The target was the divalent-cation tolerance protein CutA from Bacillota.

Target sequence: MKYCMIEVAFGIKKEANKAVDELLNKRLVASCQILESNSIWNWKQKREQSKEYIVLMKTQFYLQNKIYNVIKNIHSYECFEFAVFELSSCNEDYLNWIESETNK

Starting nanobody binder, numbered sequentially along the chain: EVQLQESGGGLVQAGGSLRLSCAASGSTISTKSIGWYRQAPGKQREVVAVIKSDGGASYVDSVKGRFTISRDNAKNTVYLQMNSLKPEDTAVYYCNVAASRGIGNNEWGKGTLVTVSS

The predicted pose of the binder on its target:
Amino acid sequence: MKYCMIEVAFGIKKEANKAVDELLNKRLVASCQILESNSIWNWKQKREQSKEYIVLMKTQFYLQNKIYNVIKNIHSYECFEFAVFELSSCNEDYLNWIESETNK
Amino acid sequence: EVQLQESGGGLVQAGGSLRLSCAASGSTISTKSIGWYRQAPGKQREVVAVIKSDGGASYVDSVKGRFTISRDNAKNTVYLQMNSLKPEDTAVYYCNVAASRGIGNNEWGKGTLVTVSS
């Protein structure tokens, strides 16, 4: 059984909140954290920045495509950051929690 | 490459209204999510509203109920109707493709200045 953290960036806080609510209700994620970020990057030789809302999700690896589809339906951006980080280790109590809260 | 041009800004008293236009040329924006953004002096540029290709709209809390984003695909244009304007709405307003950093983005235009006096 593989477990992961999934990271998604939203521009609009209400969309992040709606995504978290829907994913938890559908039991696609065990937990979410929403972080406010000052996102910074280069675009065509200019330094750009924007306020974003980063959602960190803990779930089982096999659920990522279902989660992506839920988020794509909610997310207003044309393209958005969706990154999957496989957990190389995590305490067994928390892994058991993830499995029990996310099924099918 | 799509070219986006903002217009419709100006000076208005608090409680007033303005309609901003985001006119596209070079290619259609009918399949794109388009966002309105604003940047006050010394602040980060922040999203205000986004409209999806299917017409679905999203707003930040500070403008919900006062601003309406809409699109006219025949004119290749997105609008931001701004009602009940407040001094804190004062900013340069920009439109762009609403997309993650660098991917699917377009160059920022010059923006259109909105000044709301008390």

All structures and outcomes here were computed predictions, and none was confirmed by experiment.

## Trial 1

The binder was changed by p.Val50Ala + p.Arg101Trp + p.Asn106Gln, and a large impairment of binding was predicted. Val50 in CDR2 had rested against target Ile12, Ser76 and Tyr77. In CDR3, Arg101 had formed salt bridges with target Glu52 and Glu81, while Asn106 only grazed target Trp43. The variant had no reliable pose. Tryptophan cannot form salt bridges, a plausible cost, but the substitutions could not be judged separately.

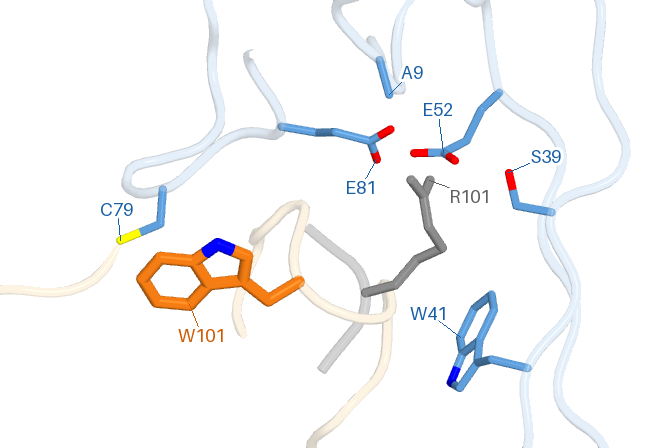
The p.Arg101Trp substitution is shown near target Trp41, Glu52 and Glu81, with the old side chain gray, the new one orange and target residues blue. Dashes in these pictures mark polar contacts in a single prediction; some don't hold up in repeat predictions, and the text doesn't count them.

## Trial 2

The predicted affinity of the p.Lys52Tyr variant came out far behind the baseline, which was still the starting design. Lys52 in CDR2 had hydrogen-bonded to the backbone of target Asn73, in a helix, and lain against target Ser76. With tyrosine, no dependable placement emerged. A rigid ring probably could not match the reach of lysine's flexible, amine-tipped chain.

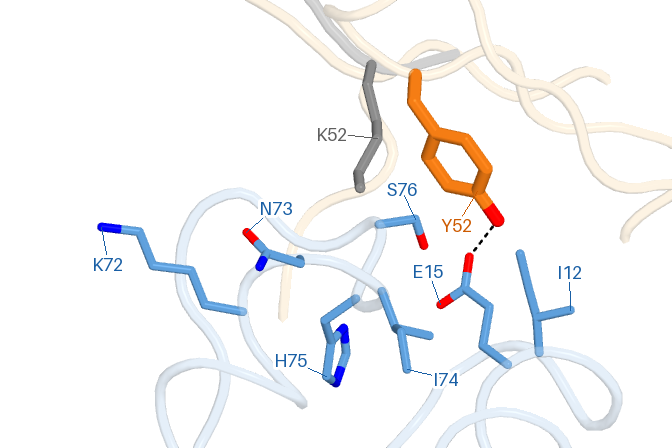
The p.Lys52Tyr substitution is shown beside target Asn73 and Ser76.

## Trial 3

After p.Ser33Arg + p.Ser100Arg + p.Gly102Asn, the binder was predicted to hold the target far more loosely than the baseline did. Ser33 in CDR1 had hydrogen-bonded to target Ser76 and Glu78. In CDR3, Ser100 had paired backbone to backbone with Cys79 of the same target loop, and Gly102 had skimmed target Trp41 and Trp43. The variant's pose was uncertain. Long arginines may have crowded this close approach.

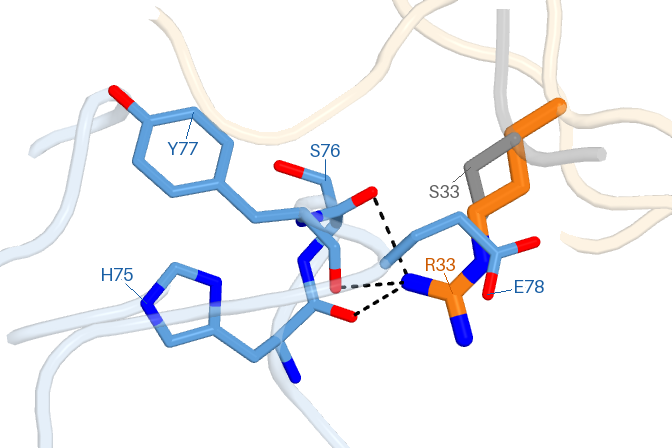
The p.Ser33Arg substitution is shown with the target loop from His75 to Glu78.

## Trial 4

With p.Ser100Arg alone, predicted binding worsened. Besides its backbone bond, the serine had packed against target Phe80, whereas the arginine variant could not be placed reliably. Position 100 seemed short of room, although this smaller setback suggested that it did not explain all of trial 3.

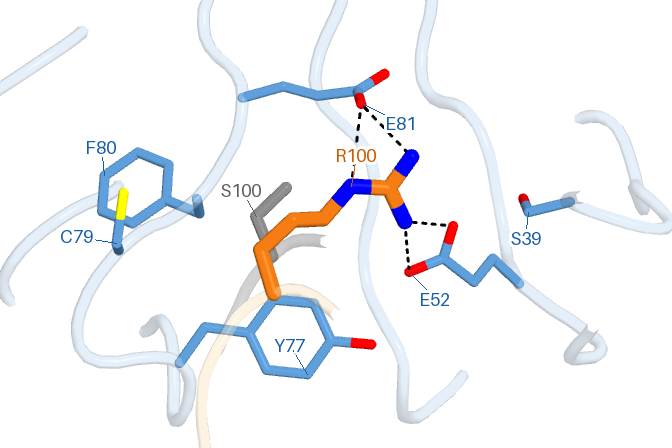
The p.Ser100Arg substitution is shown near target Cys79, Phe80 and Glu81.

## Trial 5

The binder was changed by p.Gly102Glu, with no net effect on predicted binding. Where glycine had brushed the target tryptophans, glutamate brought a negative charge near target Glu81. Binder Ser33 gained packing with target Tyr77, while framework Arg45 lost its salt bridge to target Glu48. Position 102 apparently had space for a side chain, but an acid offered no advantage, and the baseline stayed.

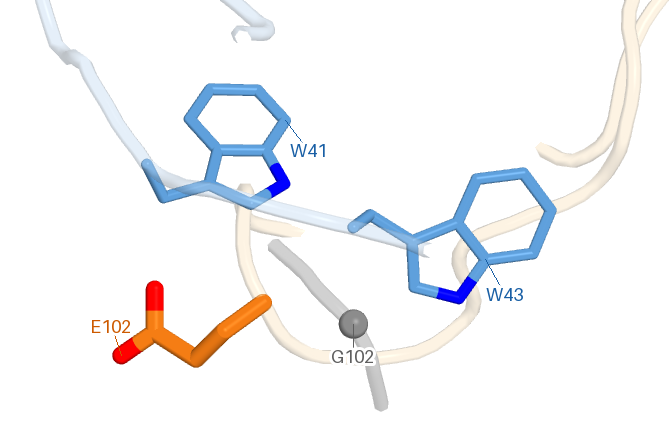
The p.Gly102Glu substitution is shown beside target Trp41 and Trp43.

## Trial 6

The modelled affinity of the p.Thr31Arg + p.Lys52Arg + p.Arg101Trp variant came out behind the baseline. Thr31 in CDR1 had made only glancing contact with target Glu78, and no trustworthy pose showed what replaced the old contacts. Arginine preserved the charge at binder position 52, but Arg101's salt bridges were again sacrificed. That loss was a likely contributor, though not an isolated one.

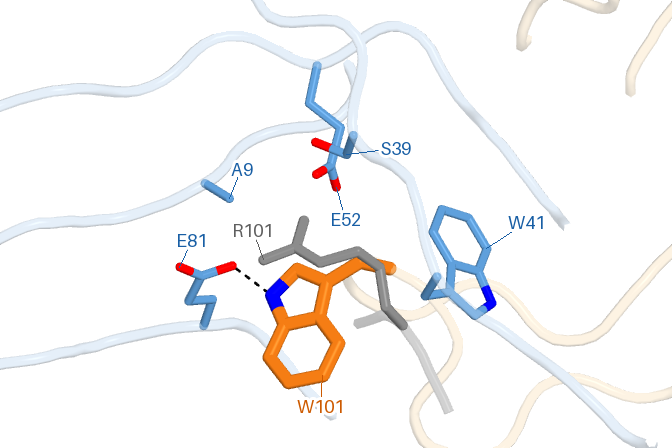
The p.Arg101Trp substitution is shown among target Ser39, Trp41, Glu52 and Glu81.

## Trial 7

After p.Val50Trp, the binder's predicted hold was far looser than the baseline's. Valine had nestled among target Ile12, Ser76 and Tyr77, and tryptophan left the pose unresolved. Both are hydrophobic, so the trouble probably lay in size and shape.

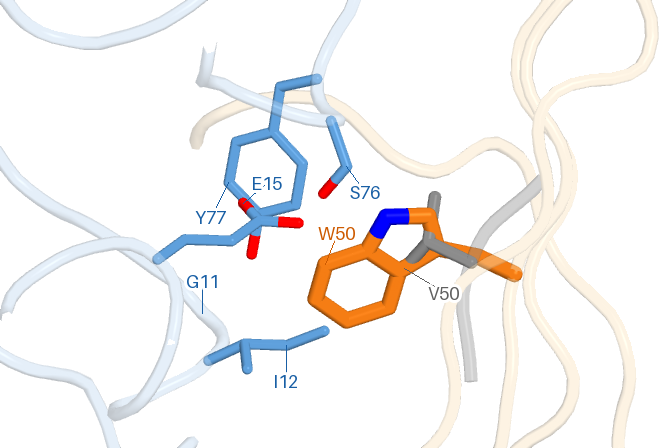
The p.Val50Trp substitution is shown against target Ile12, Ser76 and Tyr77.

## Trial 8

With p.Gly102Tyr + p.Asn106Ile, predicted binding improved, and this became the baseline. Tyr102 packed against Trp41, Trp43 and Glu48 on the target's strands, covering aromatic surface that glycine had hardly reached. Ile106, like the asparagine, only grazed target Trp43. The gain came despite lost salt bridges from framework Arg45 and Asp61 to target Glu48 and Lys14, respectively. The contacts pointed toward tyrosine, but neither substitution was tested alone.

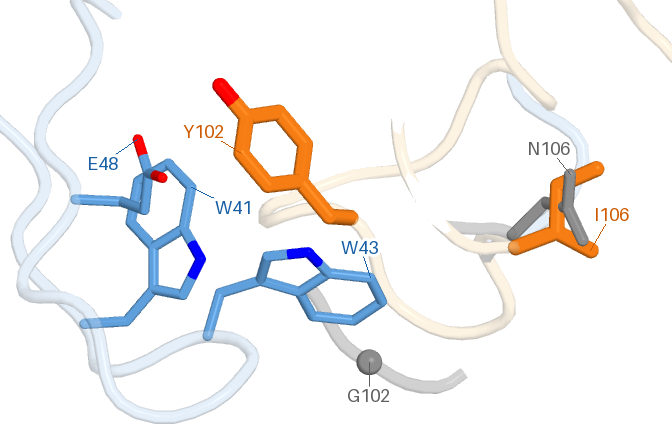
The p.Gly102Tyr + p.Asn106Ile pair is shown near target Trp41, Trp43 and Glu48, with the old binder laid onto the new pose.

## Trial 9

The binder was changed by p.Ser58Leu + p.Arg101Lys + p.Asn105Asp, and predicted binding was severely impaired. Ser58 in CDR2 had hydrogen-bonded to target Glu15, and Asn105 in CDR3 had leaned on target Trp43. No convincing pose remained. Leucine lacks serine's hydroxyl, lysine spans neighboring acids less readily than arginine, and aspartate places a charge beside an aromatic surface. Any of these might have mattered.

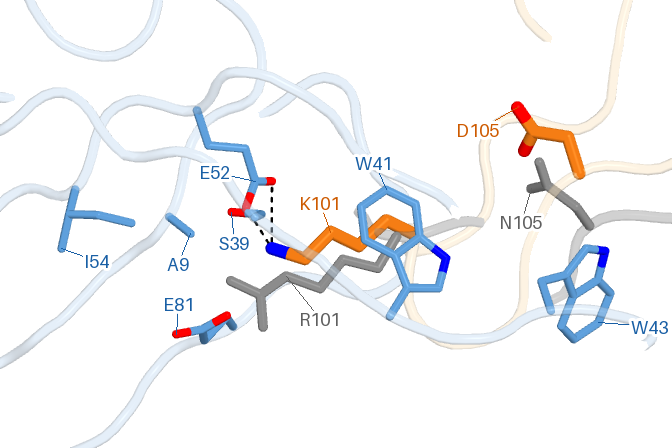
The p.Arg101Lys + p.Asn105Asp substitutions are shown with target Trp41, Trp43, Glu52 and Glu81.

## Trial 10

The predicted affinity of the p.Tyr59Phe + p.Ala98Val variant fell far behind the baseline. Position 59 in CDR2 lost its faint contact with target Ile12. In CDR3, Val98 packed against target Ser76 and Tyr77 but lacked alanine's backbone hydrogen bond with target Glu78. The pose shifted, and binder Ser58 lost its bond to target Glu15. The branched valine may have pushed the backbones apart, though it was not tested alone.

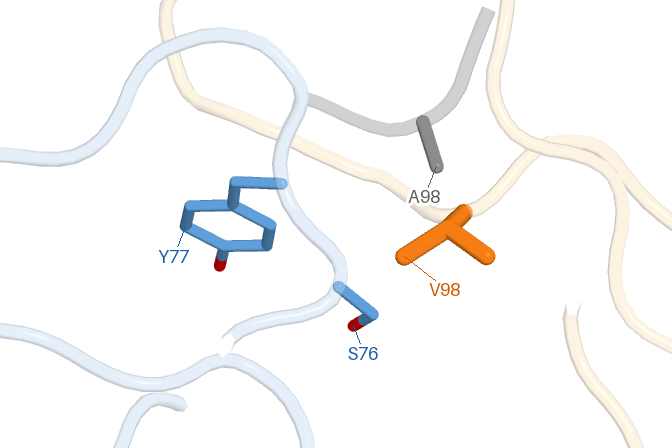
The p.Ala98Val substitution is shown beside target Ser76 and Tyr77.

## Trial 11

After p.Asn105Leu, the binder was predicted to hold on more tightly, and the substitution joined the baseline. Leucine actually touched target Trp43 less than asparagine had. Elsewhere, binder Tyr102 gained a backbone hydrogen bond to that tryptophan, and binder Ser58 packed against target Glu15. The benefit may have come from CDR3 settling differently, since leucine's own contacts did not explain it.

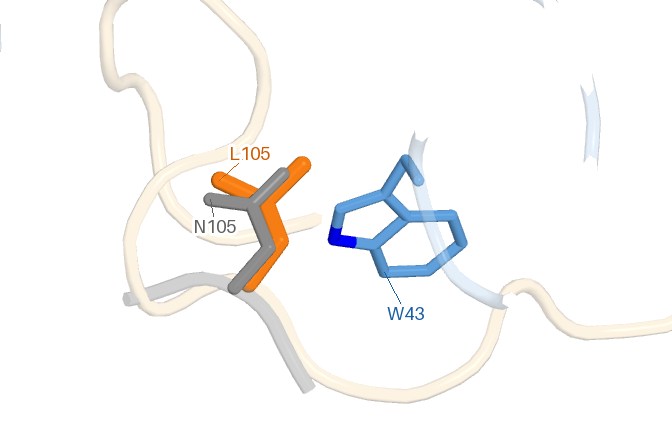
The p.Asn105Leu substitution is shown next to target Trp43.

## Trial 12

With p.Lys32Tyr + p.Arg101Gly + p.Tyr102Gly, predicted binding worsened greatly. Tyr32 in CDR1 packed against target Glu78, which lysine had scarcely reached. The glycines, however, gave up the salt bridges to target Glu52 and Glu81 and the packing over target Trp41, Trp43 and Glu48. Stripping these CDR3 side chains probably outweighed anything gained in CDR1.

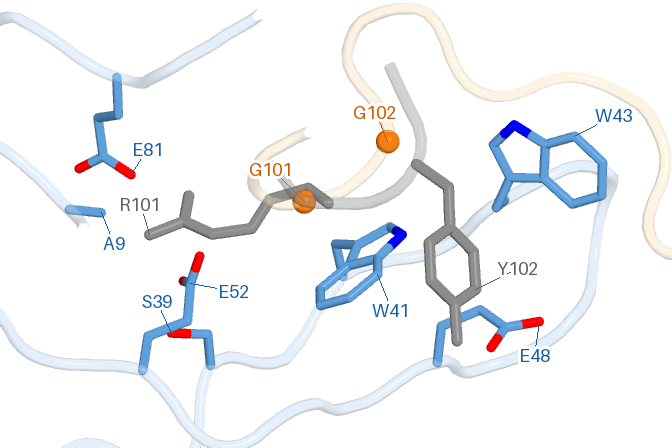
The p.Arg101Gly + p.Tyr102Gly substitutions are shown with target Trp41, Trp43, Glu48, Glu52 and Glu81.

## Trial 13

The binder was changed by p.Val50Asn + p.Ile106Lys, and a large impairment was predicted. Asn50 kept contact with target Ile12 and added a hydrogen bond to target Ser76, but lost valine's packing on target Tyr77. Lys106 stayed peripheral, while binder Tyr102 lost its bond to target Trp43 and its contact with target Glu48. A polar amide may have suited the partly hydrophobic site poorly, though the lysine could also have contributed.

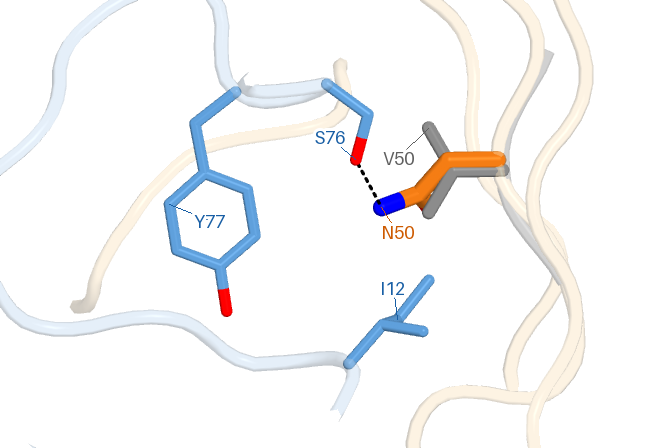
The p.Val50Asn substitution is shown among target Ile12, Ser76 and Tyr77.

## Trial 14

The computed affinity of the p.Ala99Thr variant came out about even, and the baseline was kept. Alanine at this CDR3 position had packed against target Cys79, whereas threonine only skimmed the target loop from Tyr77 to Cys79. Binder Leu105 gained packing on target Trp43 as binder Tyr102 lost its backbone bond there, so small changes may have cancelled.

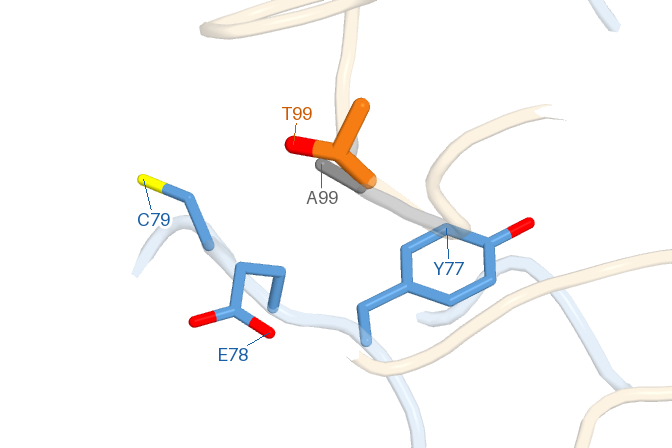
The p.Ala99Thr substitution is shown beside target Tyr77, Glu78 and Cys79.

## Trial 15

After p.Ser100Ala, the binder was predicted to hold on about as tightly as the baseline, which again stayed. Alanine lost serine's packing against target Tyr77 but retained the backbone hydrogen bond with target Cys79. The hydroxyl therefore appeared dispensable, provided the side chain remained small.

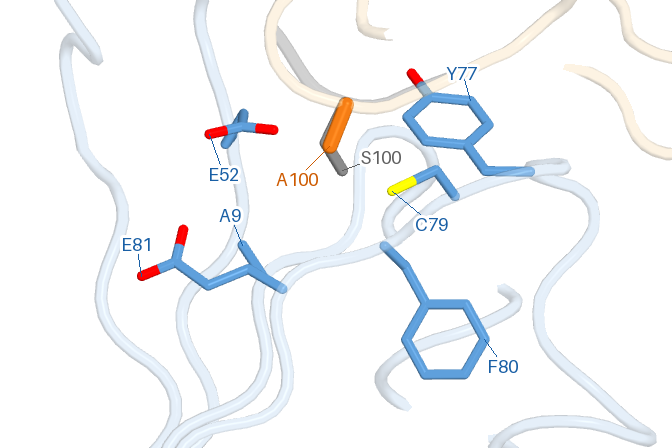
The p.Ser100Ala substitution is shown near target Tyr77, Cys79 and Phe80.

## Trial 16

With p.Tyr59Phe + p.Ala98Leu + p.Ala99Leu, predicted binding worsened sharply. The alanines had sat directly against target Tyr77 and Cys79, and the variant had no credible pose. Crowding of this loop was a reasonable inference, as in trial 10. However, both trials included p.Tyr59Phe, so its role remained open.

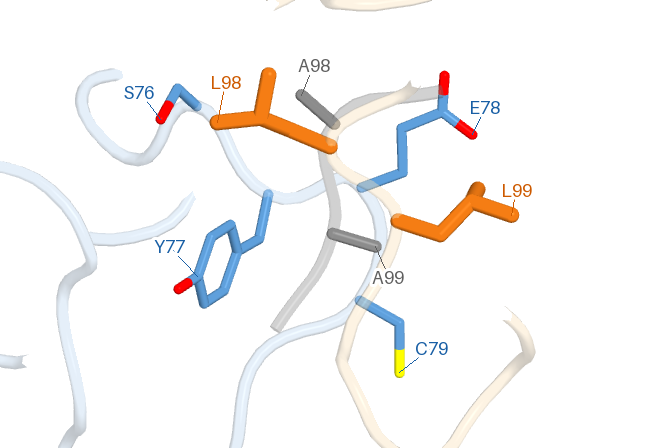
The p.Ala98Leu + p.Ala99Leu substitutions are shown along the target loop from Ser76 to Cys79.

## Trial 17

The binder was changed by p.Ser33Ala + p.Ala99Thr + p.Ser100Ala. Predicted binding was enhanced, and all three entered the baseline. Ala33 lost serine's side-chain hydrogen bonds to target Ser76 and Glu78 but kept its backbone bond and packing with the latter. Thr99 lay lightly against the loop, Ala100 still paired with target Cys79, and binder Leu105 packed on target Trp43.

The substitutions at 99 and 100 had each been neutral alone, which implicated either Ala33 or the combination. The contacts gave no clear reason for the gain.

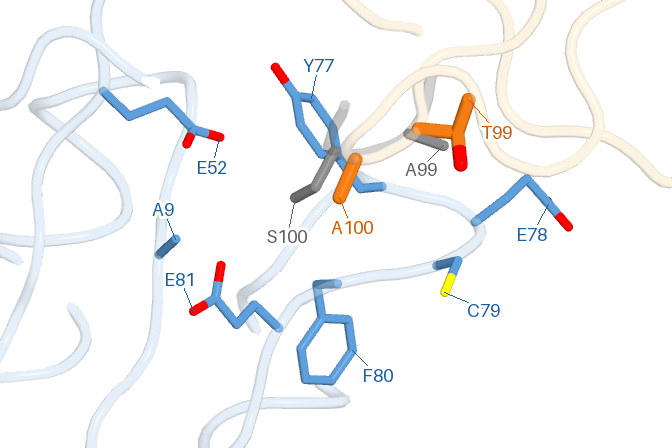
The p.Ser100Ala + p.Ala99Thr substitutions are shown along the target loop from Tyr77 to Glu81.

## Trial 18

The predicted affinity of the p.Ala100Trp variant came out far behind the baseline. Tryptophan kept the backbone bond with target Cys79, added packing on target Cys79, Phe80 and Glu81, and hydrogen-bonded to that glutamate. These added contacts did not account for the loss. With serine and alanine tolerated and arginine unfavorable, bulk at position 100 was the likeliest problem.

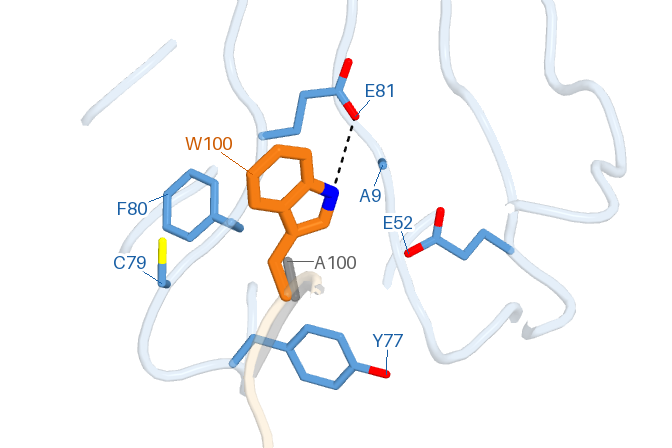
The p.Ala100Trp substitution is shown against target Cys79, Phe80 and Glu81.

## Trial 19

After p.Ala33Ser + p.Thr99Ser + p.Tyr102Gly, the binder's predicted hold was far looser than the baseline's. Ser33 and Ser99 hydrogen-bonded to the target backbone at Ser76 and Cys79, respectively. Gly102 made a backbone bond to target Trp43 but lost tyrosine's packing, and binder Arg101 lost its backbone bond to target Trp41. The new hydrogen bonds probably could not replace the aromatic ring, although its removal was not isolated.

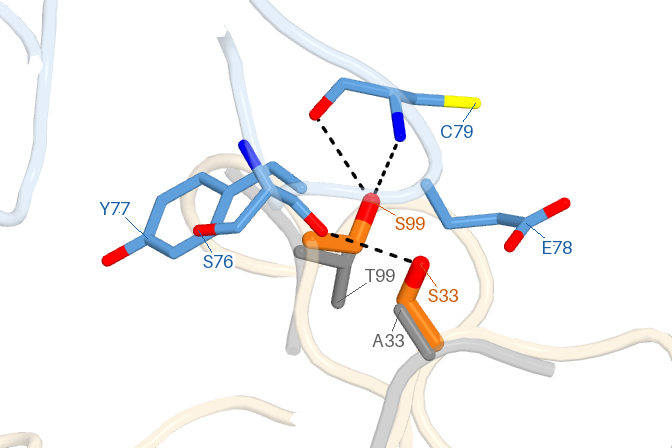
The p.Ala33Ser + p.Thr99Ser substitutions are shown with the target loop from Ser76 to Cys79.

## What the predictions favored

The best design came from trial 17 and carried p.Ser33Ala + p.Ala99Thr + p.Ser100Ala + p.Gly102Tyr + p.Asn105Leu + p.Asn106Ile. Its predicted binding was far better than the starting design's, with moderate confidence in the modelled interface.

Final sequence: EVQLQESGGGLVQAGGSLRLSCAASGSTISTKAIGWYRQAPGKQREVVAVIKSDGGASYVDSVKGRFTISRDNAKNTVYLQMNSLKPEDTAVYYCNVATARYIGLIEWGKGTLVTVSS

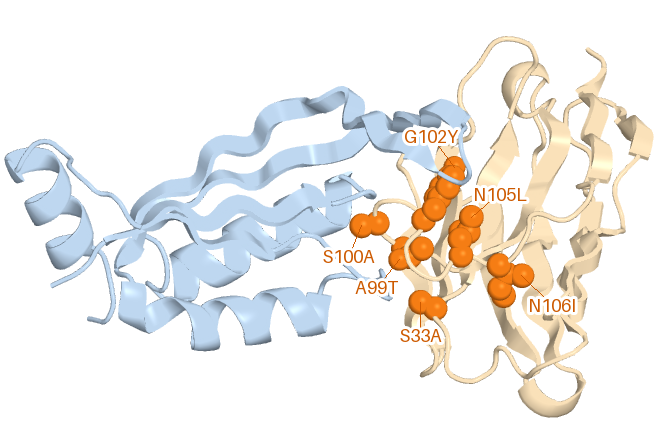
The whole final complex is shown with the target pale blue, the binder pale orange and side chains that differ from the start as orange spheres.

Along the target loop from Ser76 to Glu81, the predictions favored small binder residues that let the backbone approach closely. Ala33 and Ala98 hydrogen-bonded through their backbones to target Glu78, and Ala100 to target Cys79, with Val97 and Ile103 packing alongside. Alanine or threonine served at position 99.

At the target's strands, they favored larger side chains. Binder Arg101 bridged target Glu52 and Glu81, and every variant replacing it fared worse, though always alongside other substitutions. Aromatic Tyr102 and hydrophobic Leu105 covered the patch formed by target Trp41 and Trp43, supported by framework Trp108, while binder Glu107 paired with target Lys44. In CDR2, the preferred residues remained a compact hydrophobic Val50 against target Ile12, a flexible Lys52 reaching the backbone of target Asn73, and Ser58 bonding to target Glu15.

The clearest things to avoid were bulk at binder positions 50 and 100 and tyrosine at 52. Combined substitutions also cautioned against enlarging position 98 or removing the side chains at 101 and 102. Extra contacts and hydrogen bonds were not enough on their own: the predictions favored a binder that stayed compact against the target's loop and placed its large side chains over the tryptophans and nearby glutamates.